# Covering a two-stranded face: a minibinder on a GCN5-related N-acetyltransferase

Let's begin with the surface of the target. The binder covers a largely greasy face, where two target strands offer their backbones for hydrogen bonding and aliphatic and aromatic side chains fill the space around them. A helix borders one side, and a few polar and acidic residues sit at the rim.

The target is a GCN5-related N-acetyltransferase from Cyanophyceae, possibly one domain of the full protein. Enzymes of this family move an acetyl group from acetyl-CoA to an acceptor.

The binder is a minibinder of 65 residues. Every structure and outcome here is computed, not measured: a model predicts each complex, and its interface scores are compared. Whether any of these designs binds in reality is unknown.

Target sequence: MHIQQDQDSIIIRCENSLDYLDISEINTLAFSSPNEAKLVELIRKSDRYLSELSLVAERDGKVVGHILYSYIDLVGQETFTVLGLAPLAVHPQFQRQGIGTALVKSSLEIANDQQEALVIVLGDPQFYNPPSAP

Starting design: MKNIEQIIKFMKDNPGKIIITTPLGIISDSKELFIFFFSKELYEKLKKIAKEQYPNVKIEFFLFN

This is the structural model for those sequences.
Amino acid sequence: MHIQQDQDSIIIRCENSLDYLDISEINTLAFSSPNEAKLVELIRKSDRYLSELSLVAERDGKVVGHILYSYIDLVGQETFTVLGLAPLAVHPQFQRQGIGTALVKSSLEIANDQQEALVIVLGDPQFYNPPSAP
Amino acid sequence: MKNIEQIIKFMKDNPGKIIITTPLGIISDSKELFIFFFSKELYEKLKKIAKEQYPNVKIEFFLFN
């Protein structure tokens, strides 16, 4: 039996429906707002959803983090679709333990393997109502 | 790579700001962007174009290996 409870024991995997309540709670807590959890639910129902790029982080059998990508549009004279990253959430009680970094690194490896050219991070405070300002 | 020439054209055609929509239809007039790239050549090329075409947008570039 392998029991290792350090930072190397973080498991990154695709979400499944059994994670949905935990994902909703983590996003709500991390952003102090229901908006990001609602965005995740709406993306799942849309044609922009990428099941291979909705990942959870597990520690000690608990879901403690989530990261989601989706196709987004850049709008100008024409519309151009790229890969966007939002949201990224780590449960407040598990922050500063490398979980967010692991989620970002694992998800970027998947995006790269799928031959995406770039990823735009959506971090506009107006859009996500992030935690309090610095 | 299929998006590189399209994003370059987009950035050249829309100097000064970038408007983003999501599945919710939300539009953001962001003045600060964070972009991850998967090749050094794309990273260097777009970084140069951004400095020339978007001097008033703070764009942070990260190369992922």
């Amino acid at each position: 039996m392998h029991i290792q409870q350090d930072q190397d024991s973080i498991i990154i995997r695709c979400e499944n429906s059994l994670d949905y309540l935990d994902i909703s709670e983590i996003n709500t807590l991390a952003f102090s707002s229901p908006n990001e959890a609602k965005l995740v639910e709406l993306i799942r129902k849309s044609d922009r959803y990428l099941s291979e790029l909705s990942l959870v982080a597990e520690r000690d059998g608990k879901v403690v983090g989530h990261i989601l990508y989706s196709y987004i549009d850049l709008v100008g004279q024409e519309t151009f679709t790229v890969l966007g990253l939002a949201p990224l959430a780590v449960h407040p009680q598990f922050q500063r333990q490398g979980i967010g970094t692991a989620l970002v690194k694992s998800s970027l490896e998947i995006a790269n393997d799928q031959q995406e050219a770039l990823v735009i991070v959506l971090g506009d405070p107006q859009f996500y109502n992030p935690p309090s300002a610095p | 790579m299929k998006n590189i020439e399209q994003i370059i054209k987009f950035m050249k055609d829309n100097p000064g700001k970038i408007i983003i929509t999501t599945p919710l239809g939300i539009i953001s007039d962001s003045k600060e962007l964070f972009i991850f790239f998967f090749s050094k050549e794309l990273y260097e090329k777009l970084k140069k174009i951004a400095k020339e075409q978007y001097p008033n947008v703070k764009i942070e570039f990260f190369l992922f290996n």

In the starting model, the binder's helix 1 lies over target residues F80 and L74 to G76. Its strand 1 pairs with the target strand containing D73 and V75, and its strand 3 pairs with the one containing V119 and V121. We change the binder step by step, always comparing with the best design so far, the parent. The starting design is the first parent.

## Helix 1 and the aromatic strand

We start near the end of helix 1, with D to E at position 13. The aspartate only grazes target Q77. In the D13E variant, recognition of the target is predicted to equal that of the parent, which stays. The glutamate makes the same light contact, and it keeps the negative charge, so little has changed.

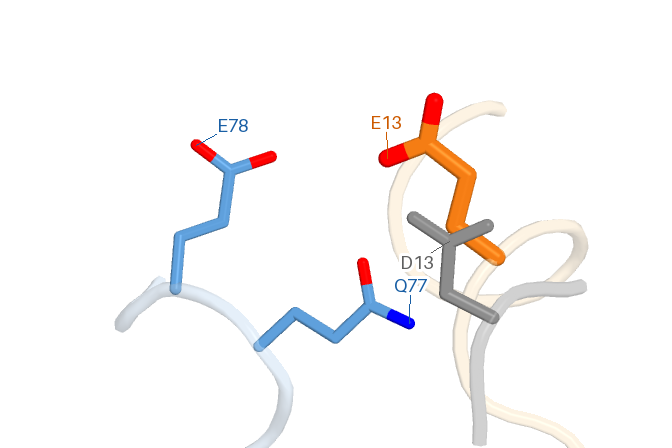
Close-up of D13E, with the old side chain in gray, the new one in orange and target residues Q77 and E78 in blue. Dashes in these pictures mark polar contacts in a single prediction; a bond that most other predictions lack is treated as absent in the text.

Next comes F to S at position 10, also on helix 1. The phenylalanine lies against target L74, V75, G76 and F80. The F10S mutation is predicted to compromise affinity for the target, so the parent stays. The model can't place the serine with confidence. A small polar side chain probably can't replace the greasy contact of the ring.

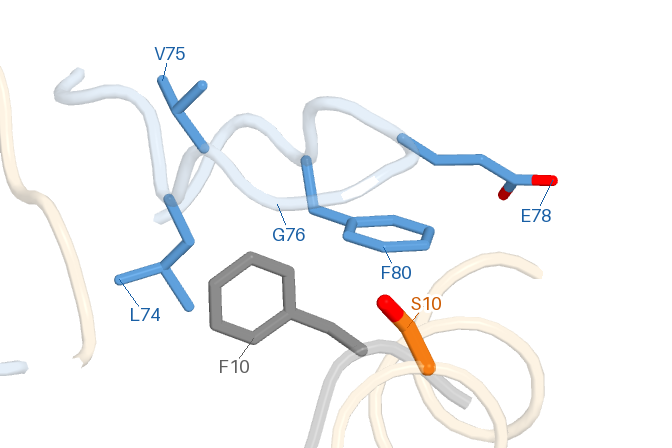
Close-up of F10S beside target residues L74, V75, G76, E78 and F80.

Now a double design: D to E at position 13 again, with F to L at position 38. F38 sits in the loop after strand 3 and touches a broad set of target residues: L108, A111, N112, E116, A117, L118 and V119. One would expect this variant to bind the target more weakly than the parent, which we keep. Neither new side chain is confidently placed. Since D13E alone came out level, suspicion falls on F38L, perhaps because leucine lacks the broad, flat ring.

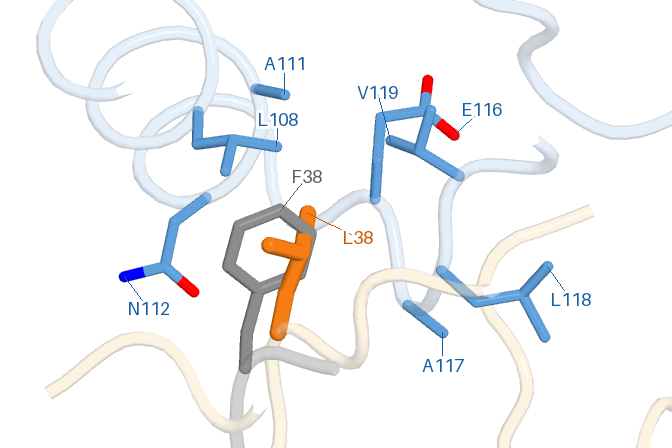
Close-up of F38L with target residues L108, A111, N112, E116, A117, L118 and V119.

On strand 3 we try F to T at position 36. The phenylalanine packs against target L108 and V121, while its backbone hydrogen-bonds with the backbone of V119. The thing to know about F36T is that it is predicted to weaken the interaction with the target. The parent stays. The threonine's position is uncertain in the model, and the likely cost is the loss of a large aromatic side chain from a greasy site.

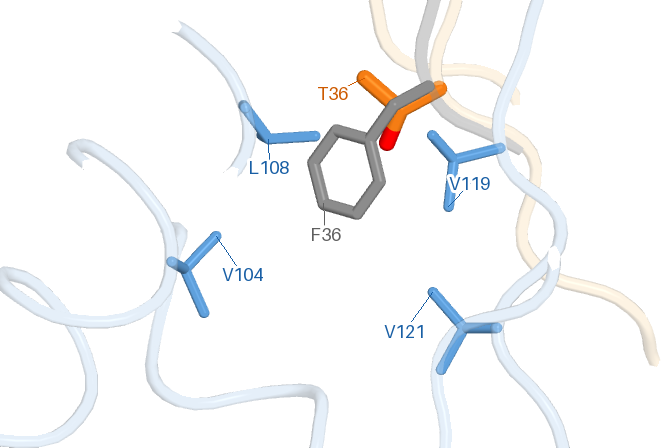
Close-up of F36T with target residues V104, L108, V119 and V121.

Back to position 13, this time D to Q. The aspartate, again, only brushes Q77. In the D13Q variant, predicted recognition of the target is equal to that of the parent, and the parent is kept. The glutamine touches Q77 just as lightly. Removing the charge seems to matter little here, in keeping with such a marginal contact.

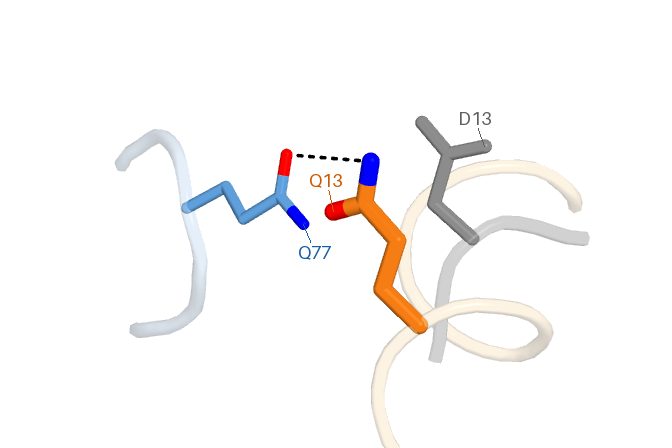
Close-up of D13Q near target residue Q77, with the old binder laid onto the new pose.

## Along the binder's strands

Strand 1 gives us T to F at position 22. The threonine lightly touches target L122 and F127. The T22F mutation is predicted to compromise affinity for the target severely, and the parent remains. The phenylalanine has no dependable position in the model. As its neighbors are greasy, bulk is a likelier problem than polarity.

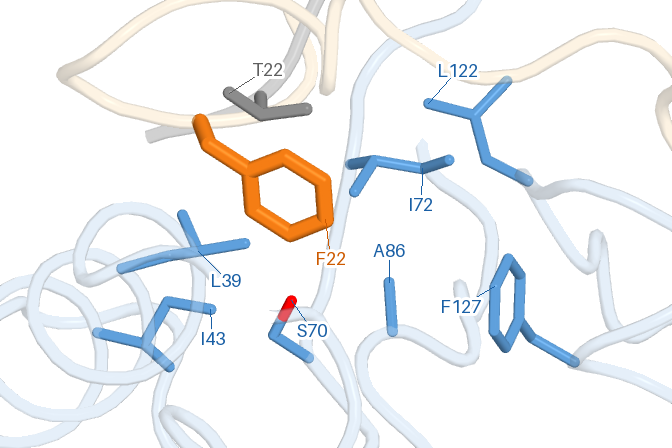
Close-up of T22F with target residues L39, I43, S70, I72, A86, L122 and F127.

Two residues back on the same strand is I to M at position 20. The isoleucine packs against target I72, L74 and L122. One would expect the I20M variant to bind the target more tightly than the parent, so it becomes the new parent. The methionine keeps L74 and L122 and trades I72 for I120. Its long, flexible, greasy side chain probably suits this pocket.

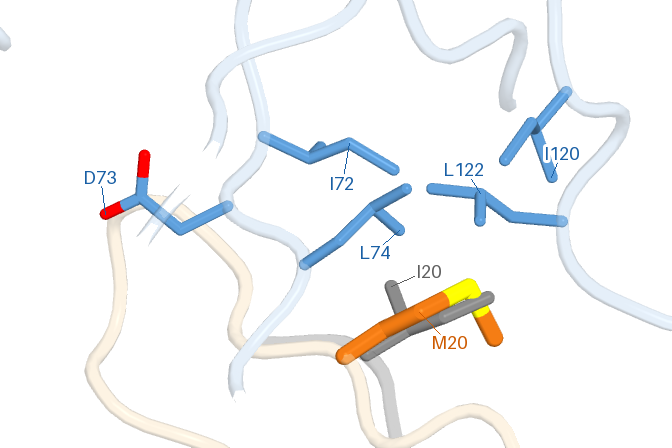
Close-up of I20M with target residues I72, D73, L74, I120 and L122.

Strand 4 offers L to I at position 63, a residue with no steady contact with the target. The thing to know about L63I is that it is predicted to weaken the interaction with the target, and the parent stays. The isoleucine makes no steady contact either, while binder L42 actually picks up target L118. The contacts don't explain this loss.

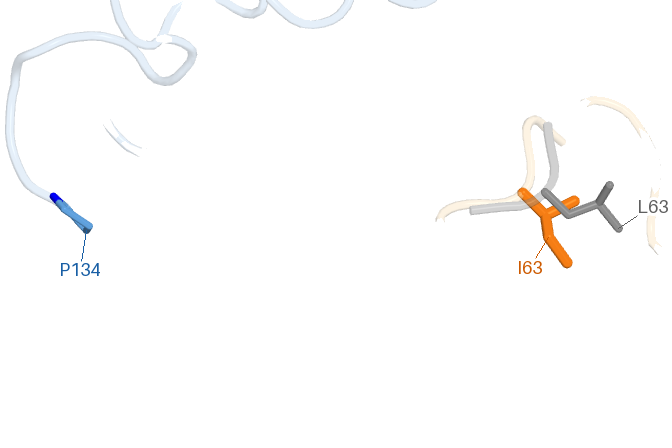
Close-up of L63I with target residue P134.

On strand 3 we change F to P at position 34. The phenylalanine packs against target V121 and P125, and its backbone hydrogen-bonds with that of V121. In the F34P variant, recognition of the target is predicted to be far poorer than in the parent, which we keep. The whole pose differs, and the proline now rests against L39. The lost backbone pairing with V121 is the likely reason.

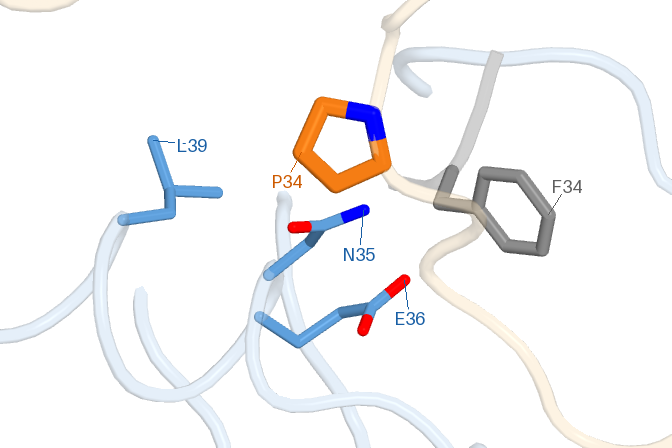
Close-up of F34P with target residues N35, E36 and L39, with the old binder laid onto the new pose.

## Rings, helices and the loop

We return to position 36 with F to Y, joined by F to V at position 62 on strand 4. F36 packs against L108 and V121 and pairs through its backbone with V119; F62 has no steady target contact. Together, these mutations are predicted to spare affinity for the target, and the parent stays. Y36 keeps all of F36's contacts and adds V104. Keeping an aromatic ring probably helps, though the pair doesn't tell us what each mutation does alone.

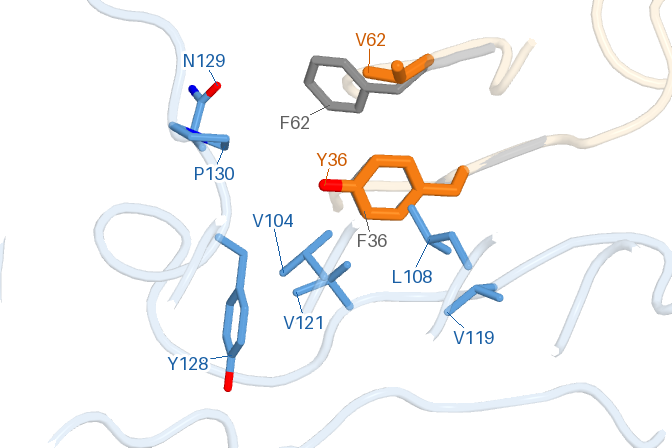
Close-up of F36Y and F62V with target residues V104, L108, V119, V121, Y128, N129 and P130.

Another pair follows: N to A at position 3 on helix 1, and F to D at position 38 in the loop. N3 lightly touches target F80, while F38 has its broad contact from L108 to V119. One would expect this variant to bind the target much more weakly than the parent, which remains. Neither new residue is reliably placed. The aspartate is the likelier culprit, bringing a negative charge to a mostly greasy site that also holds E116, but the two effects aren't separated.

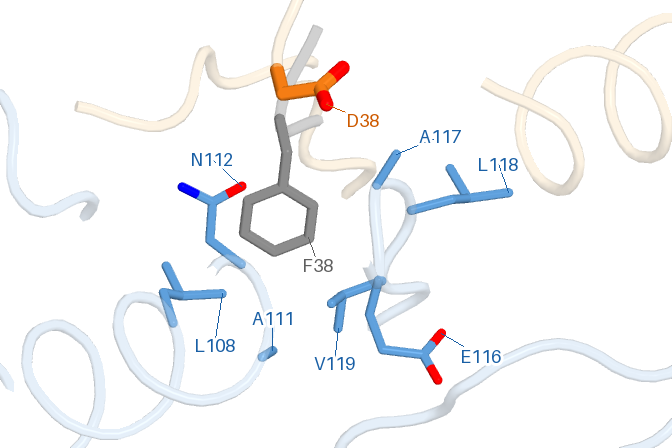
Close-up of F38D with target residues L108, A111, N112, E116, A117, L118 and V119.

Now F to L at position 10, together with L to V at position 42 on helix 2. F10 covers target L74, V75, G76, E78 and F80, and L42 packs against A117. The thing to know about this pair is that it is predicted to weaken the interaction with the target greatly. We keep the parent. The model is unsure of both new side chains. Each is smaller than the one it replaces, so lost greasy surface may be to blame, but we can't divide the loss between them.

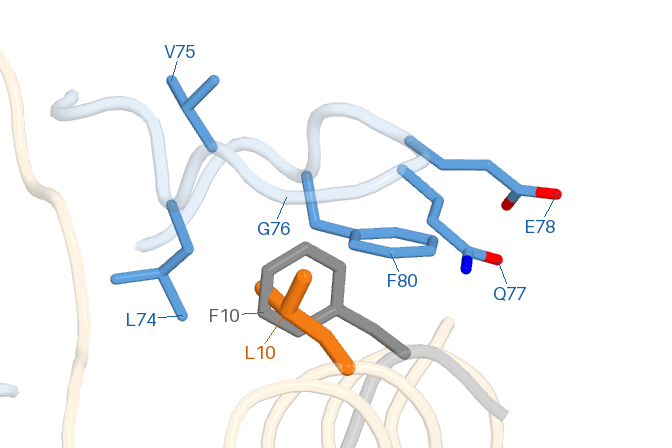
Close-up of F10L with target residues L74, V75, G76, Q77, E78 and F80.

Still on helix 1, we try I to T at position 7. The isoleucine packs against target F80 and L118. In the I7T variant, recognition of the target is predicted to be poorer than in the parent, which stays. The threonine keeps L118 but loses F80. Elsewhere, M20 gains I72, and F10 gives up E78. A more polar side chain is probably a weaker partner for this greasy pair.

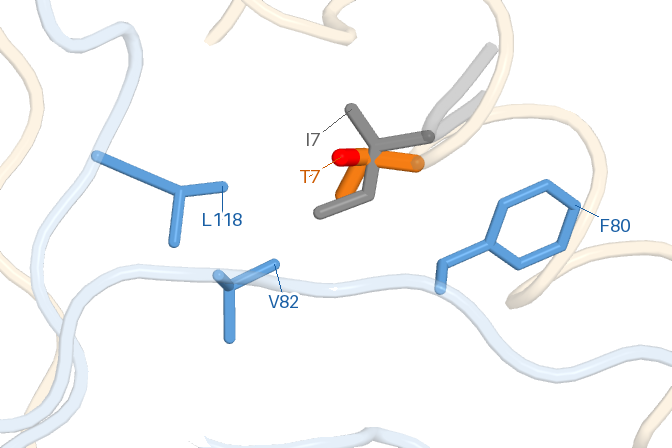
Close-up of I7T with target residues F80, V82 and L118.

Position 10 comes up again, now F to I on its own. The phenylalanine still spans L74, V75, G76, E78 and F80. The F10I mutation is predicted to compromise affinity for the target strongly, so the parent stays. The isoleucine isn't confidently placed. It is greasy but has no ring, which suggests that greasiness alone is not enough here.

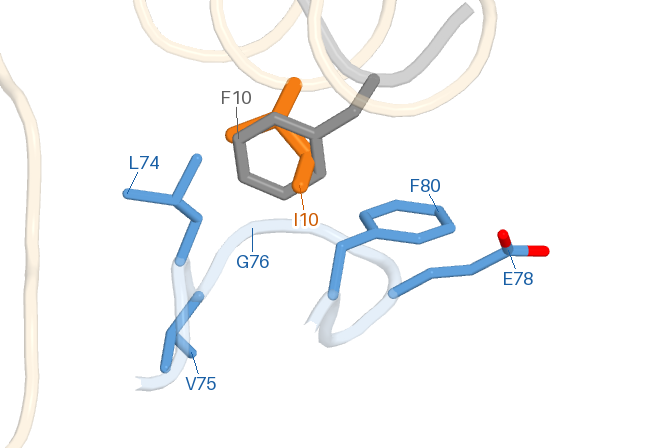
Close-up of F10I with target residues L74, V75, G76, E78 and F80.

## Back to the two paired strands

On strand 1, we take T to K at position 21. The threonine's backbone hydrogen-bonds with the backbone of target D73. One would expect the T21K variant to bind the target far more tightly than the parent, and it takes over as the new parent. The backbone pairing is kept, and no new side-chain contact appears. A positive charge close to the negative D73 may help, but that is an inference from charge alone.

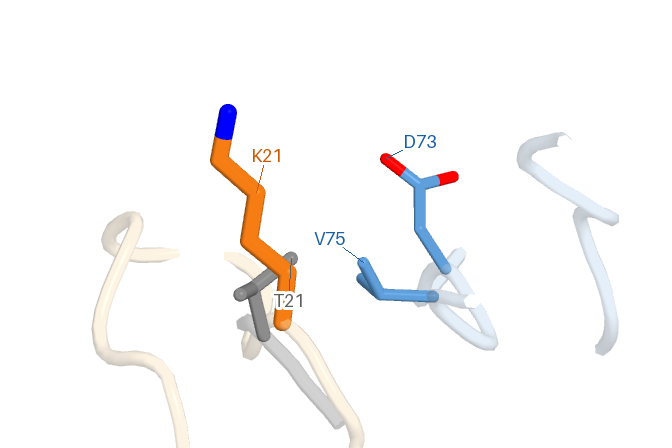
Close-up of T21K with target residues D73 and V75.

Strand 3 now takes two mutations, E to Y at position 32 and F to K at position 34. E32 has no steady target contact; F34 packs against V121 and pairs with it through the backbone. The thing to know about this pair is that it is predicted to strengthen the interaction with the target, and the design becomes the parent. K34 keeps both the packing and the pairing, and Y32 still has no steady contact. The contacts therefore don't explain the gain, or say which mutation brings it.

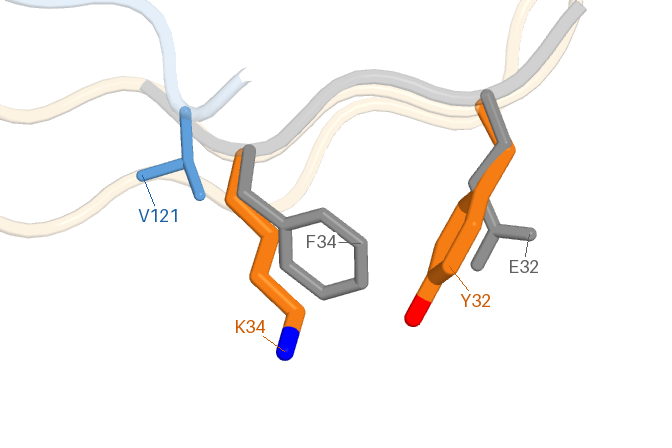
Close-up of F34K and E32Y with target residue V121.

Next, Q to Y at position 6 on helix 1 joins M to K at position 20 on strand 1. Q6 packs against target F80, and M20 against L74, I120, L122 and F127. In this double variant, recognition of the target is predicted to be far poorer than in the parent, which stays. Y6 still meets F80, but K20 reaches only I72. The pose shifts, and F10 loses F80. A charge in M20's greasy pocket is the likelier fault, though Q6Y isn't cleared.

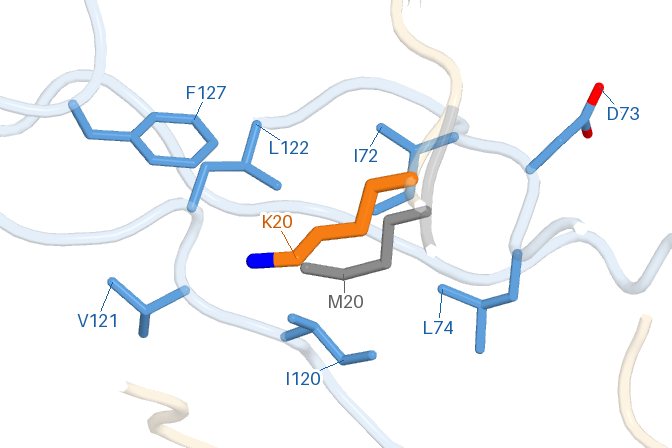
Close-up of M20K with target residues I72, D73, L74, I120, V121, L122 and F127.

Then I to R at position 7 comes with I to T at position 35 on strand 3. I7 packs against F80 and L118, and I35 against L118 and I120. Together, these mutations are predicted to compromise affinity for the target badly, and the parent is kept. Neither new side chain settles into a trusted position. Both put polarity, and one a full charge, where the target is greasy; their shares can't be told apart.

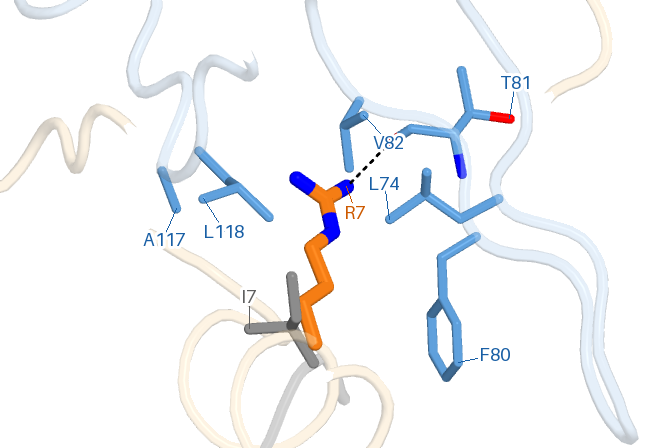
Close-up of I7R with target residues L74, F80, T81, V82, A117 and L118.

We come once more to position 36, now F to W. The phenylalanine packs against L108 and V121, with its backbone paired to V119. One would expect the F36W variant to bind the target just as tightly as the parent, so the parent stays. The tryptophan keeps L108 and the backbone pairing but loses V121. Its large aromatic surface probably makes up for that.

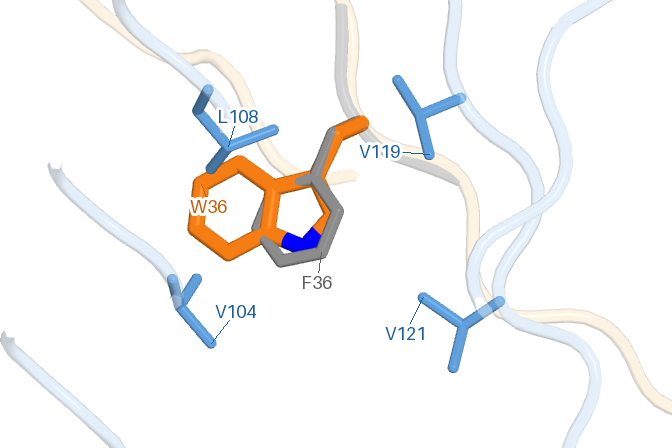
Close-up of F36W with target residues V104, L108, V119 and V121.

## The complex as a whole

The best design overall is thus the parent carrying I20M, T21K, E32Y and F34K. It is predicted to bind far better than the starting design.

Final design: MKNIEQIIKFMKDNPGKIIMKTPLGIISDSKYLKIFFFSKELYEKLKKIAKEQYPNVKIEFFLFN

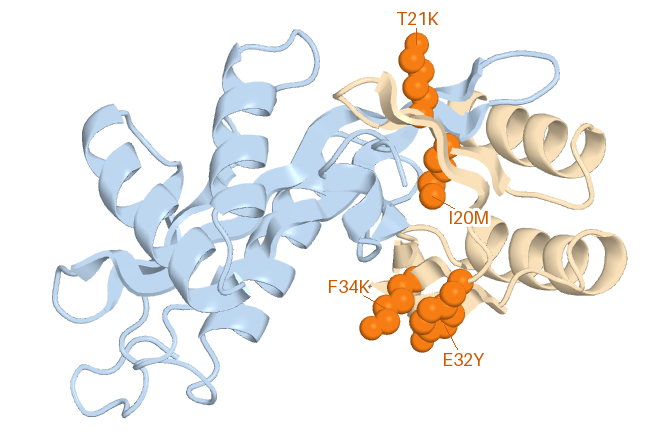
The whole final complex, with the target in pale blue, the binder in pale orange and the side chains that differ from the start as orange spheres.

## What this target wants from a binder

The predictions favor a greasy core framed by two paired strands. On helix 1, position 10 wants phenylalanine: serine and isoleucine each do worse alone, and leucine does worse alongside L42V. Position 7 favors isoleucine, facing F80 and L118. Threonine weakens it, and arginine fails in company with I35T.

On strand 3, position 36 wants an aromatic ring. Phenylalanine and tryptophan come out level, as does tyrosine alongside F62V, while threonine falls short. In the loop, position 38 appears to want phenylalanine as well, though its leucine and aspartate variants were both tried in pairs.

On strand 1, position 20 favors a long, greasy methionine over isoleucine. Lysine there looks poor, with the caveat that Q6Y came with it. One residue along, lysine at position 21 is strongly favored next to D73. Position 34 accepts lysine, at least together with E32Y, as long as its backbone still pairs with V121.

Position 13 is forgiving: aspartate, glutamate and glutamine rank alike. Position 63 prefers leucine over isoleucine for reasons the contacts don't show.

As for what to avoid, the predictions speak against proline at position 34 and phenylalanine at position 22. They also advise caution with charged or polar side chains facing the greasy patches around F80, L118 and L122. Positive charge looks more promising at the edge, beside D73, than in the core.